The starting design was a nanobody set against single-stranded DNA-binding protein from Hyphomicrobiales, with its CDR3 loop lying across the target's strands.

Target sequence: MKSVNRFTIHGNVGSVAPFDKSTRVNIATNRNWRDEQGHVKEATDWVQVTVLEEKQAAWVAENAKPGDVVLVEGRISNNSFKRNGETVYTTDLIASTFNVFPKP

Starting nanobody: QVQLQESGGGLVQPGGSLRLSCAASGFTSSILVMSWVRQAPGEGREWVSSINVKKGKIYYDDSVKGRFTIARDNVKNTLYLLMDSLKSDDTAVYYCTTEVELEPRYHSKQVWGQGTQVTVSS

Computed backbone of the complex, before any changes:
């Protein structure tokens, strides 16, 4: 059986956090809907994606600016790390494609 | 661990100026990026400006370029937003936010202040 593990995020760059060999990008995605009374409601979901491939990470750190439109696809991965003597478990979005569309 | 306190909001007429402040405290050496984000009533949060702490690179949204200036005082660990030529559509709650390193490979978290209200009306 072939497995599928994939995410797609289309949104605006909120922040770019450069690390030594990777880059983490916080992306704003907006939703709106109507409530039971017909009023328009809006919310922003902030989603973090991680670029692990070193050349791609460096390119993203130099070329993705806050406010830019991005389209990111990749895989979902569970990870962990130690902090203050405790194990922190995370669910990470690991990018395989990272497309940047600069604002004019 | 990192805490942010905004101040400096208020009521101002169109064309006026304000200076927002964001005092950072706690483990500030872990801060990677500091940003201003705003939210108008009934809208999503909108990024305004950022500074990469280590490299000093500064970024602005196009809607505020030439009118707003971001600056950081490294001694006081305070981020500023100098807002000039204010327009009615600049009315929003302005939040200070940071990306904080959790571990050196690629884990970080975002920390938010409580926000400060800016109102531009005649």

Numbered sequentially rather than by an antibody scheme, the binder's main contact stretch ran from Glu99 to Gln110. Elsewhere, its Trp47 and Tyr59 rested on the target loop around Pro66, while its Lys57 and Asp61 formed salt bridges with target Glu62 and Lys103. All structures and binding effects here were computed, not measured, and may be mistaken.

## Variant 1: Y106S

The binder's Tyr106 lay against target Thr50 and Leu52 and hydrogen-bonded to Asn79 and, through its backbone, Arg24. Serine in its place was predicted to bind more weakly than the parent, the best design so far. No reliable pose emerged, but so short a side chain probably could not replace the ring's packing.

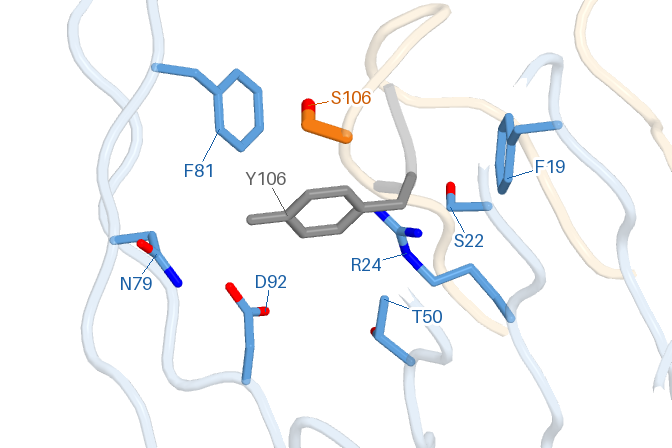
Y106S, with the old side chain gray, the new one orange, and target residues including Thr50 and Asn79 blue. Only one of the repeated predictions is pictured each time, with dashes for its possible hydrogen bonds; only those that persist from model to model count as bonds in the text.

## Variant 2: S108E

Glutamate replaced the binder's Ser108, which hydrogen-bonded to target Arg24. The variant ranked lower. An acid might seem a natural partner for arginine, but it may have been too long here; the pose was too uncertain to tell.

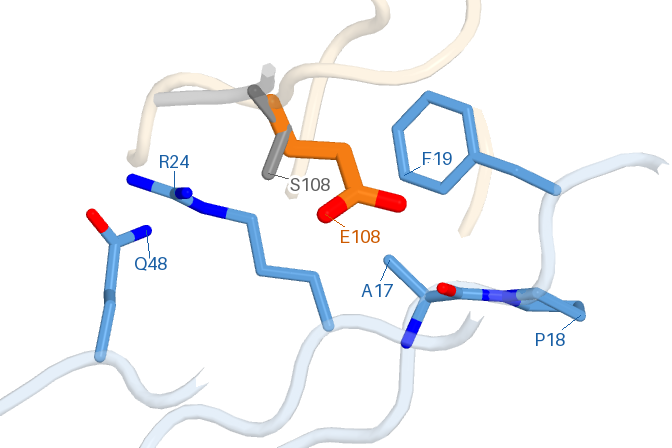
S108E laid onto the parent's pose, near target Phe19, Arg24 and Gln48.

## Variant 3: Y106D

This change put aspartate where the binder's Tyr106 had met target Thr50 and Leu52. It was predicted to impair binding. The new contacts were unresolved, though a small, charged group would be a poor substitute for a ring beside leucine.

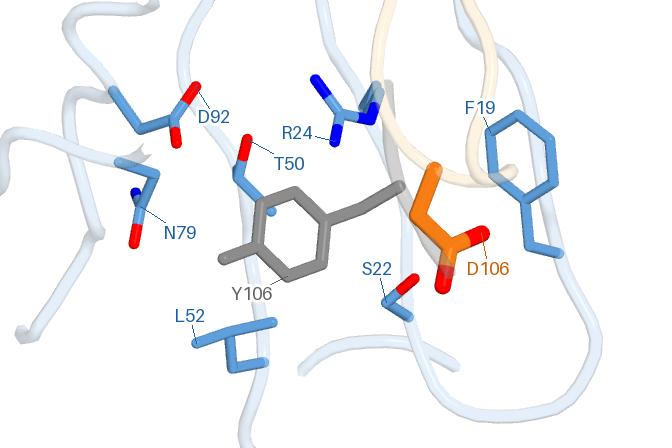
Y106D among target Thr50, Leu52, Asn79 and Asp92.

## Variant 4: R105G and S108T

The binder's Arg105, hydrogen-bonded through its backbone to target Ser22 and also to the backbone of Ser80, became glycine. Its Ser108, the partner of target Arg24, became threonine. The pair came out behind in the prediction, without a dependable pose. Glycine may have loosened the loop, or threonine's extra methyl may have crowded it.

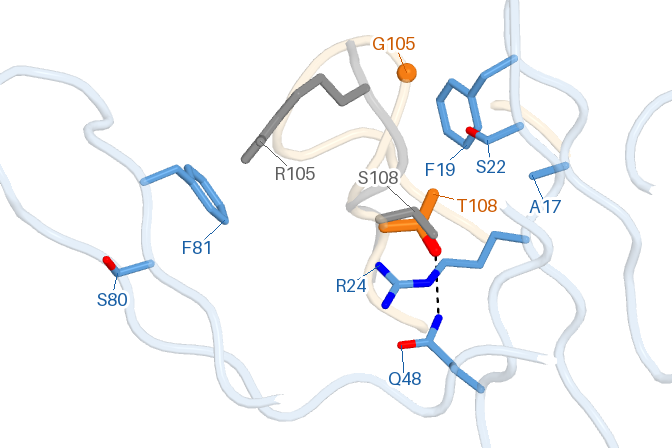
R105G and S108T near target Ser22, Arg24 and Ser80.

## Variant 5: Y106W

Tryptophan offered a larger ring than the binder's Tyr106, without the hydroxyl, at the site bounded by target Thr50, Leu52 and Asn79. The change was predicted to be deleterious. Although the variant could not be placed reliably, the result suggested that being aromatic was not enough.

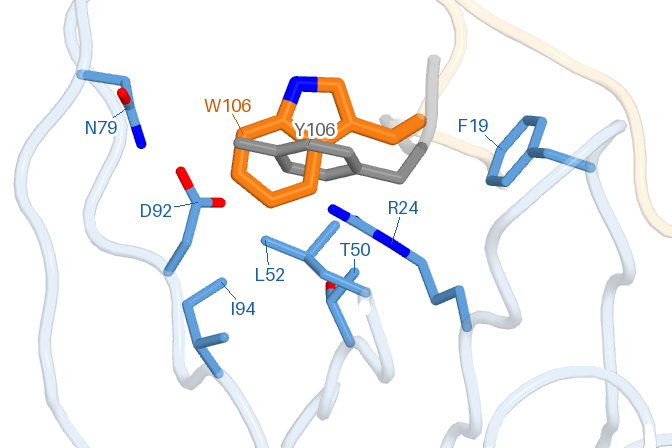
Y106W beside target Thr50, Leu52, Asn79 and Ile94.

## Variant 6: Y106V and H107L

Valine replaced the binder's Tyr106 beside target Leu52, and leucine replaced its His107, which touched target Phe81 and hydrogen-bonded to Thr90 and Asp92. This combination ranked below the parent, and its placement was uncertain. Neither new side chain could hydrogen-bond, a plausible cost at either position.

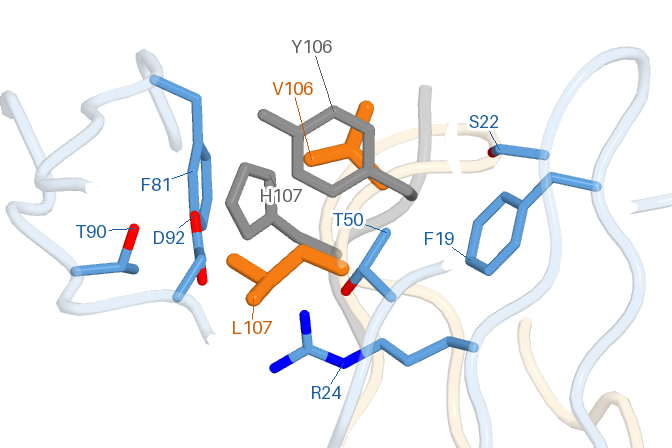
Y106V and H107L laid onto the parent's pose, near target Thr50, Phe81 and Asp92.

## Variant 7: E103W and S108D

The binder's Glu103, resting on target Phe81, became tryptophan, while its Ser108, bonded to target Arg24, became aspartate. Weaker binding was predicted. Ring stacking and a salt bridge were both conceivable, but no trustworthy pose supported either, and the two changes could not be judged separately.

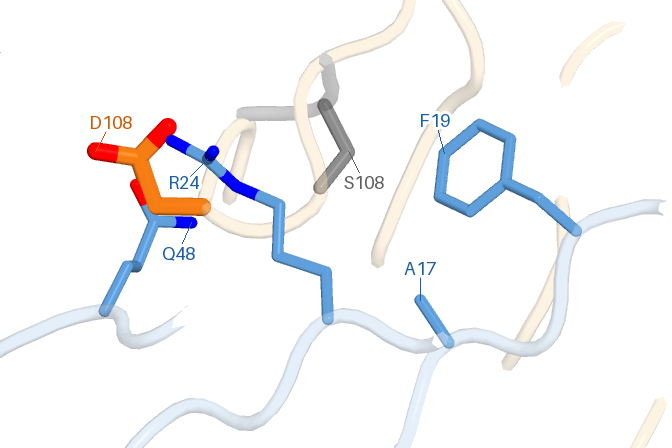
S108D laid onto the parent's pose, near target Arg24 and Gln48.

## Variant 8: E99Y

Tyrosine took over from the binder's Glu99, which hydrogen-bonded to target Ser15 and Asn26. The prediction put this variant behind and left its contacts unclear. A rigid ring may have fitted these polar partners less well than a flexible acid.

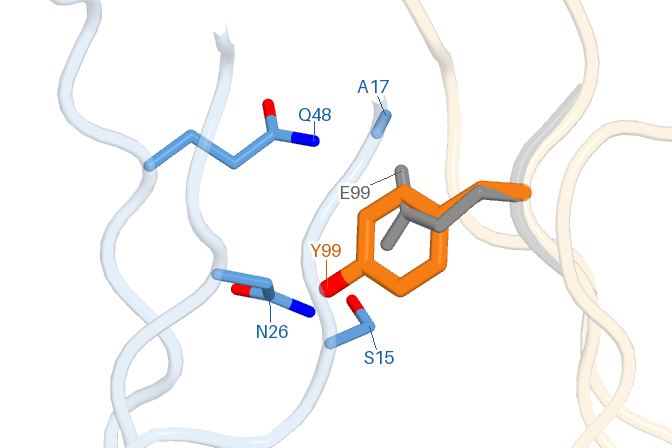
E99Y laid onto the parent's pose, beside target Ser15 and Asn26.

## Variant 9: R105N

The binder's Arg105, linked to target Ser22 and Ser80, was shortened to asparagine. This was predicted to impair binding. No clear pose was available, but asparagine plausibly lacked the reach to meet the target's backbone at Ser80.

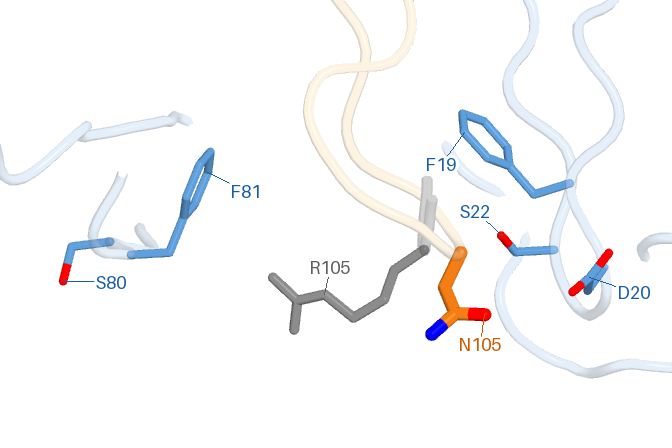
R105N near target Ser22, Ser80 and Phe81.

## Variant 10: E103D and Y106E

Aspartate replaced the binder's Glu103 on target Phe81, and glutamate replaced its Tyr106 on target Thr50 and Leu52. Together they ranked lower, with no settled pose. Earlier variants made the missing tyrosine the likelier cause, though this pair could not establish that.

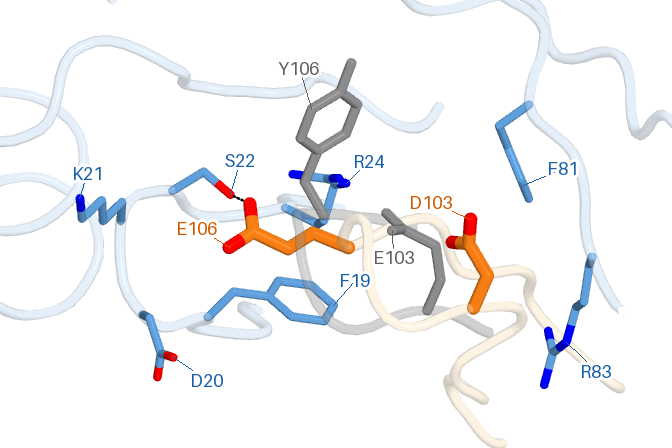
E103D and Y106E near target Arg24, Phe81 and Arg83.

## Variant 11: R105G and K109R

The binder's Arg105, partner to target Ser22 and Ser80, became glycine, while its Lys109, which had no consistent target contact, became arginine. The variant was predicted to bind more weakly. Its contacts were undetermined, but a nearby arginine apparently could not stand in for the original.

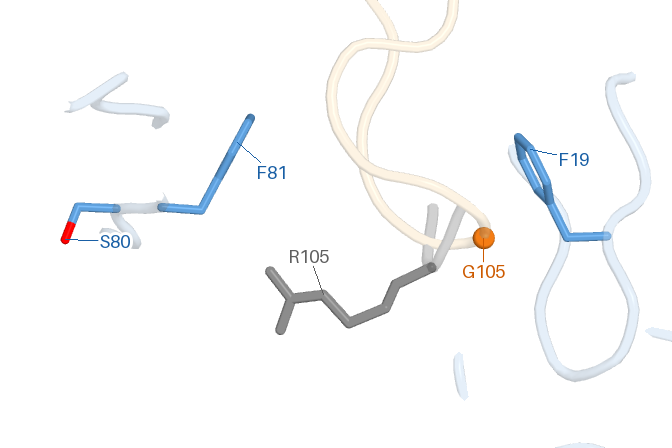
R105G beside target Phe19, Ser80 and Phe81.

## Variant 12: E99L

Leucine brought a nonpolar side chain to the spot where the binder's Glu99 bonded to target Ser15 and Asn26. It came out behind in the prediction, lacking a reliable pose. Together with E99Y, this suggested that the carboxylate mattered.

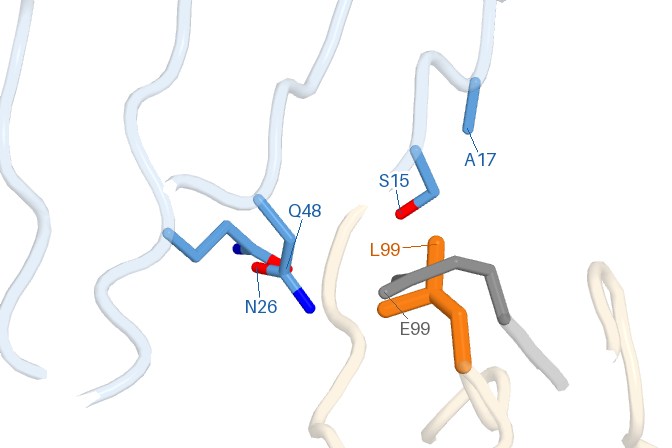
E99L near target Ser15, Ala17 and Asn26.

## Variant 13: H107V

The binder's His107, nestled among target Phe81, Thr90 and Asp92, was exchanged for valine. The exchange was predicted to be deleterious. The resulting geometry was uncertain, but losing a flat ring that both packed and hydrogen-bonded was a likely reason.

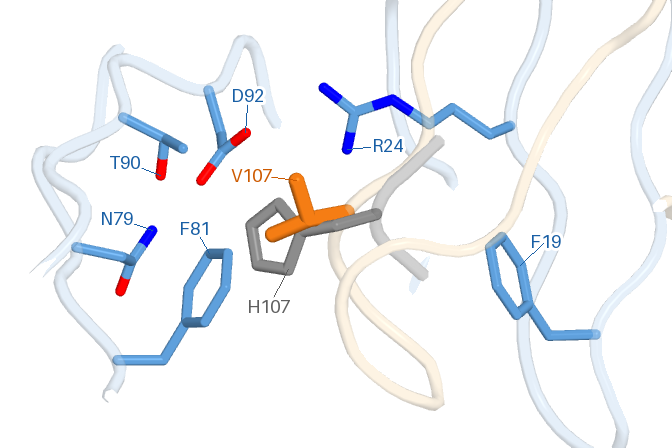
H107V among target Phe81, Thr90 and Asp92.

## Variant 14: Y106F and S108N

Phenylalanine removed the hydroxyl from the binder's Tyr106, a partner of target Asn79, and asparagine enlarged its Ser108 beside target Arg24. The variant ranked lower and could not be positioned with confidence. A lost hydrogen bond, added bulk or both could have been responsible.

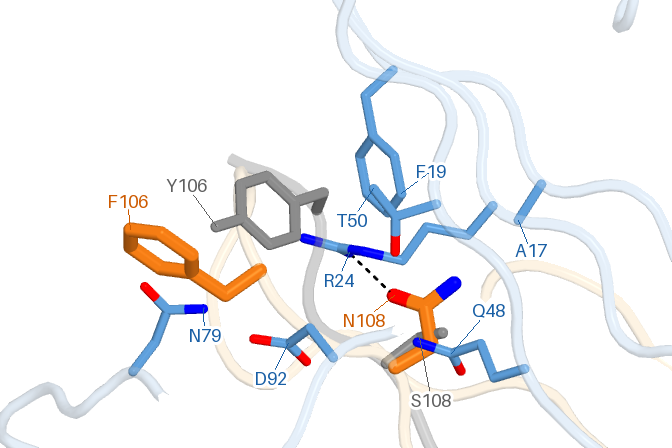
Y106F and S108N near target Arg24, Gln48 and Asn79.

## Variant 15: S50T

The parent was still the starting design. In its CDR2, Ser50, which only grazed target Gly14, became threonine. This variant was predicted to bind far more tightly and became the new parent.

Thr50 itself made no lasting contact with the target. In CDR3, however, the binder's Glu101 now lay against target Phe19, and its Tyr106 gained a hydrogen bond to target Asp92. The added methyl may have steadied the nanobody's own packing and helped seat the loop, although direct contacts did not explain the gain.

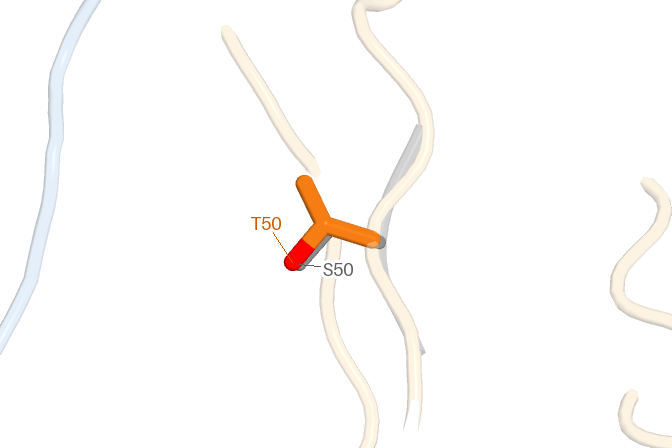
S50T with the old binder laid onto the new pose and no target residue close enough to draw.

## Variant 16: E101A and E103D

Two binder glutamates were shortened: Glu101, on target Phe19, to alanine, and Glu103, on target Phe81, to aspartate. The pair was predicted to improve binding, and both changes were carried forward with S50T.

Each smaller residue kept its phenylalanine contact. The binder's Leu32 also reached target Ala17, and its Ser108 gained a backbone hydrogen bond to target Gln48. Trimming long, charged side chains beside aromatic rings may have let the loop settle closer, but neither change was tested alone.

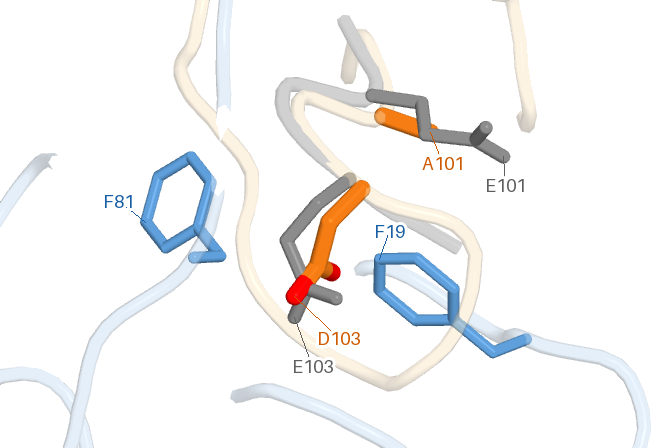
E101A and E103D beside target Phe19 and Phe81.

## Variant 17: R105N and S108T

In the new parent, Arg105 made a backbone hydrogen bond to target Ser22, while the binder's Ser108 touched target Phe19 and bonded to Gln48. With asparagine and threonine in these places, the variant ranked lower.

Asn105 kept the backbone bond, and Thr108 lay against target Phe19 and Arg24 while hydrogen-bonding to Gln48. Farther away, the binder's Tyr59 lost its hydrogen bond to target Glu62. With local contacts largely intact, a shift in seating was one possible explanation.

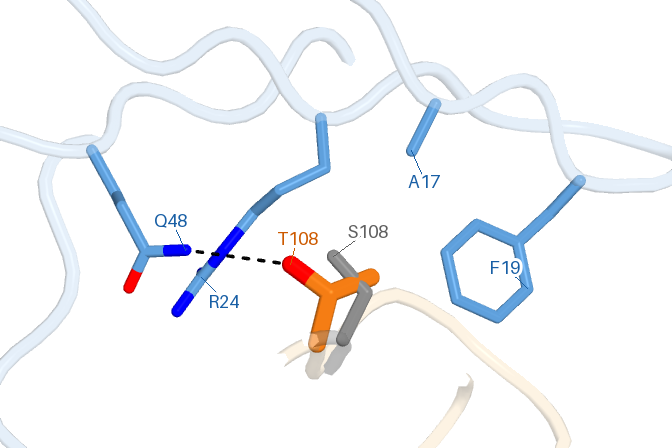
S108T among target Phe19, Arg24 and Gln48.

## Variant 18: H107E

Glutamate replaced the binder's His107, which still rested on target Phe81 and Thr90 and hydrogen-bonded to Thr90 and Asp92. The variant came out far behind in the prediction.

Glu107 kept the packing and formed a salt bridge with target Arg83, but histidine's hydrogen bonds disappeared. The binder's Leu102 also came away from target Phe81 and Arg83, and its Tyr106 from target Thr50. Repulsion from the target's Asp92 and attraction toward its Arg83 may have pulled the loop out of position.

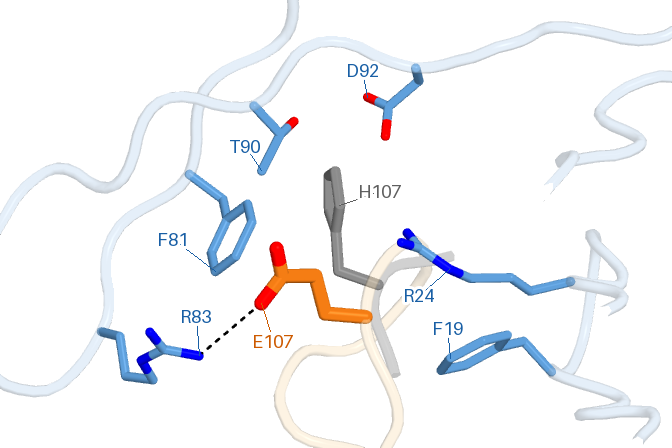
H107E near target Phe81, Arg83, Thr90 and Asp92.

## The design and its interface

The best design overall was variant 16, carrying S50T, E101A and E103D. It ranked far higher than the start, and its interface was predicted with moderate confidence.

Its sequence: QVQLQESGGGLVQPGGSLRLSCAASGFTSSILVMSWVRQAPGEGREWVSTINVKKGKIYYDDSVKGRFTIARDNVKNTLYLLMDSLKSDDTAVYYCTTEVALDPRYHSKQVWGQGTQVTVSS

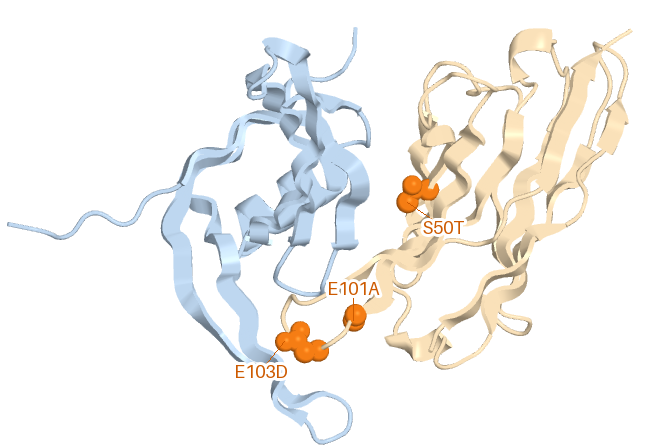
The whole complex, with the target pale blue, the binder pale orange, and the side chains changed by S50T, E101A and E103D as orange spheres.

The predictions favored a binder anchored by two rings able to both pack and hydrogen-bond: Tyr106 among target Phe19, Thr50, Leu52, Asn79 and Asp92, and His107 against target Phe81, Thr90 and Asp92. Around these, they favored the binder's acidic Glu99 by target Ser15, its long Arg105, and its small Ser108 by target Phe19 and Gln48. Compact residues at binder positions 101 and 103 did well as a pair, and threonine at 50 appeared to help indirectly. The binder's Leu32, Trp47, Tyr59 and Leu102 supplied further packing, and its Lys54, Lys57 and Asp61 supplied salt bridges, though none of these was varied.

The changes to avoid, according to the predictions, were replacing either anchor ring, enlarging binder position 108, shortening 105, making 99 hydrophobic and, especially, placing glutamate at 107 beside the target's Asp92.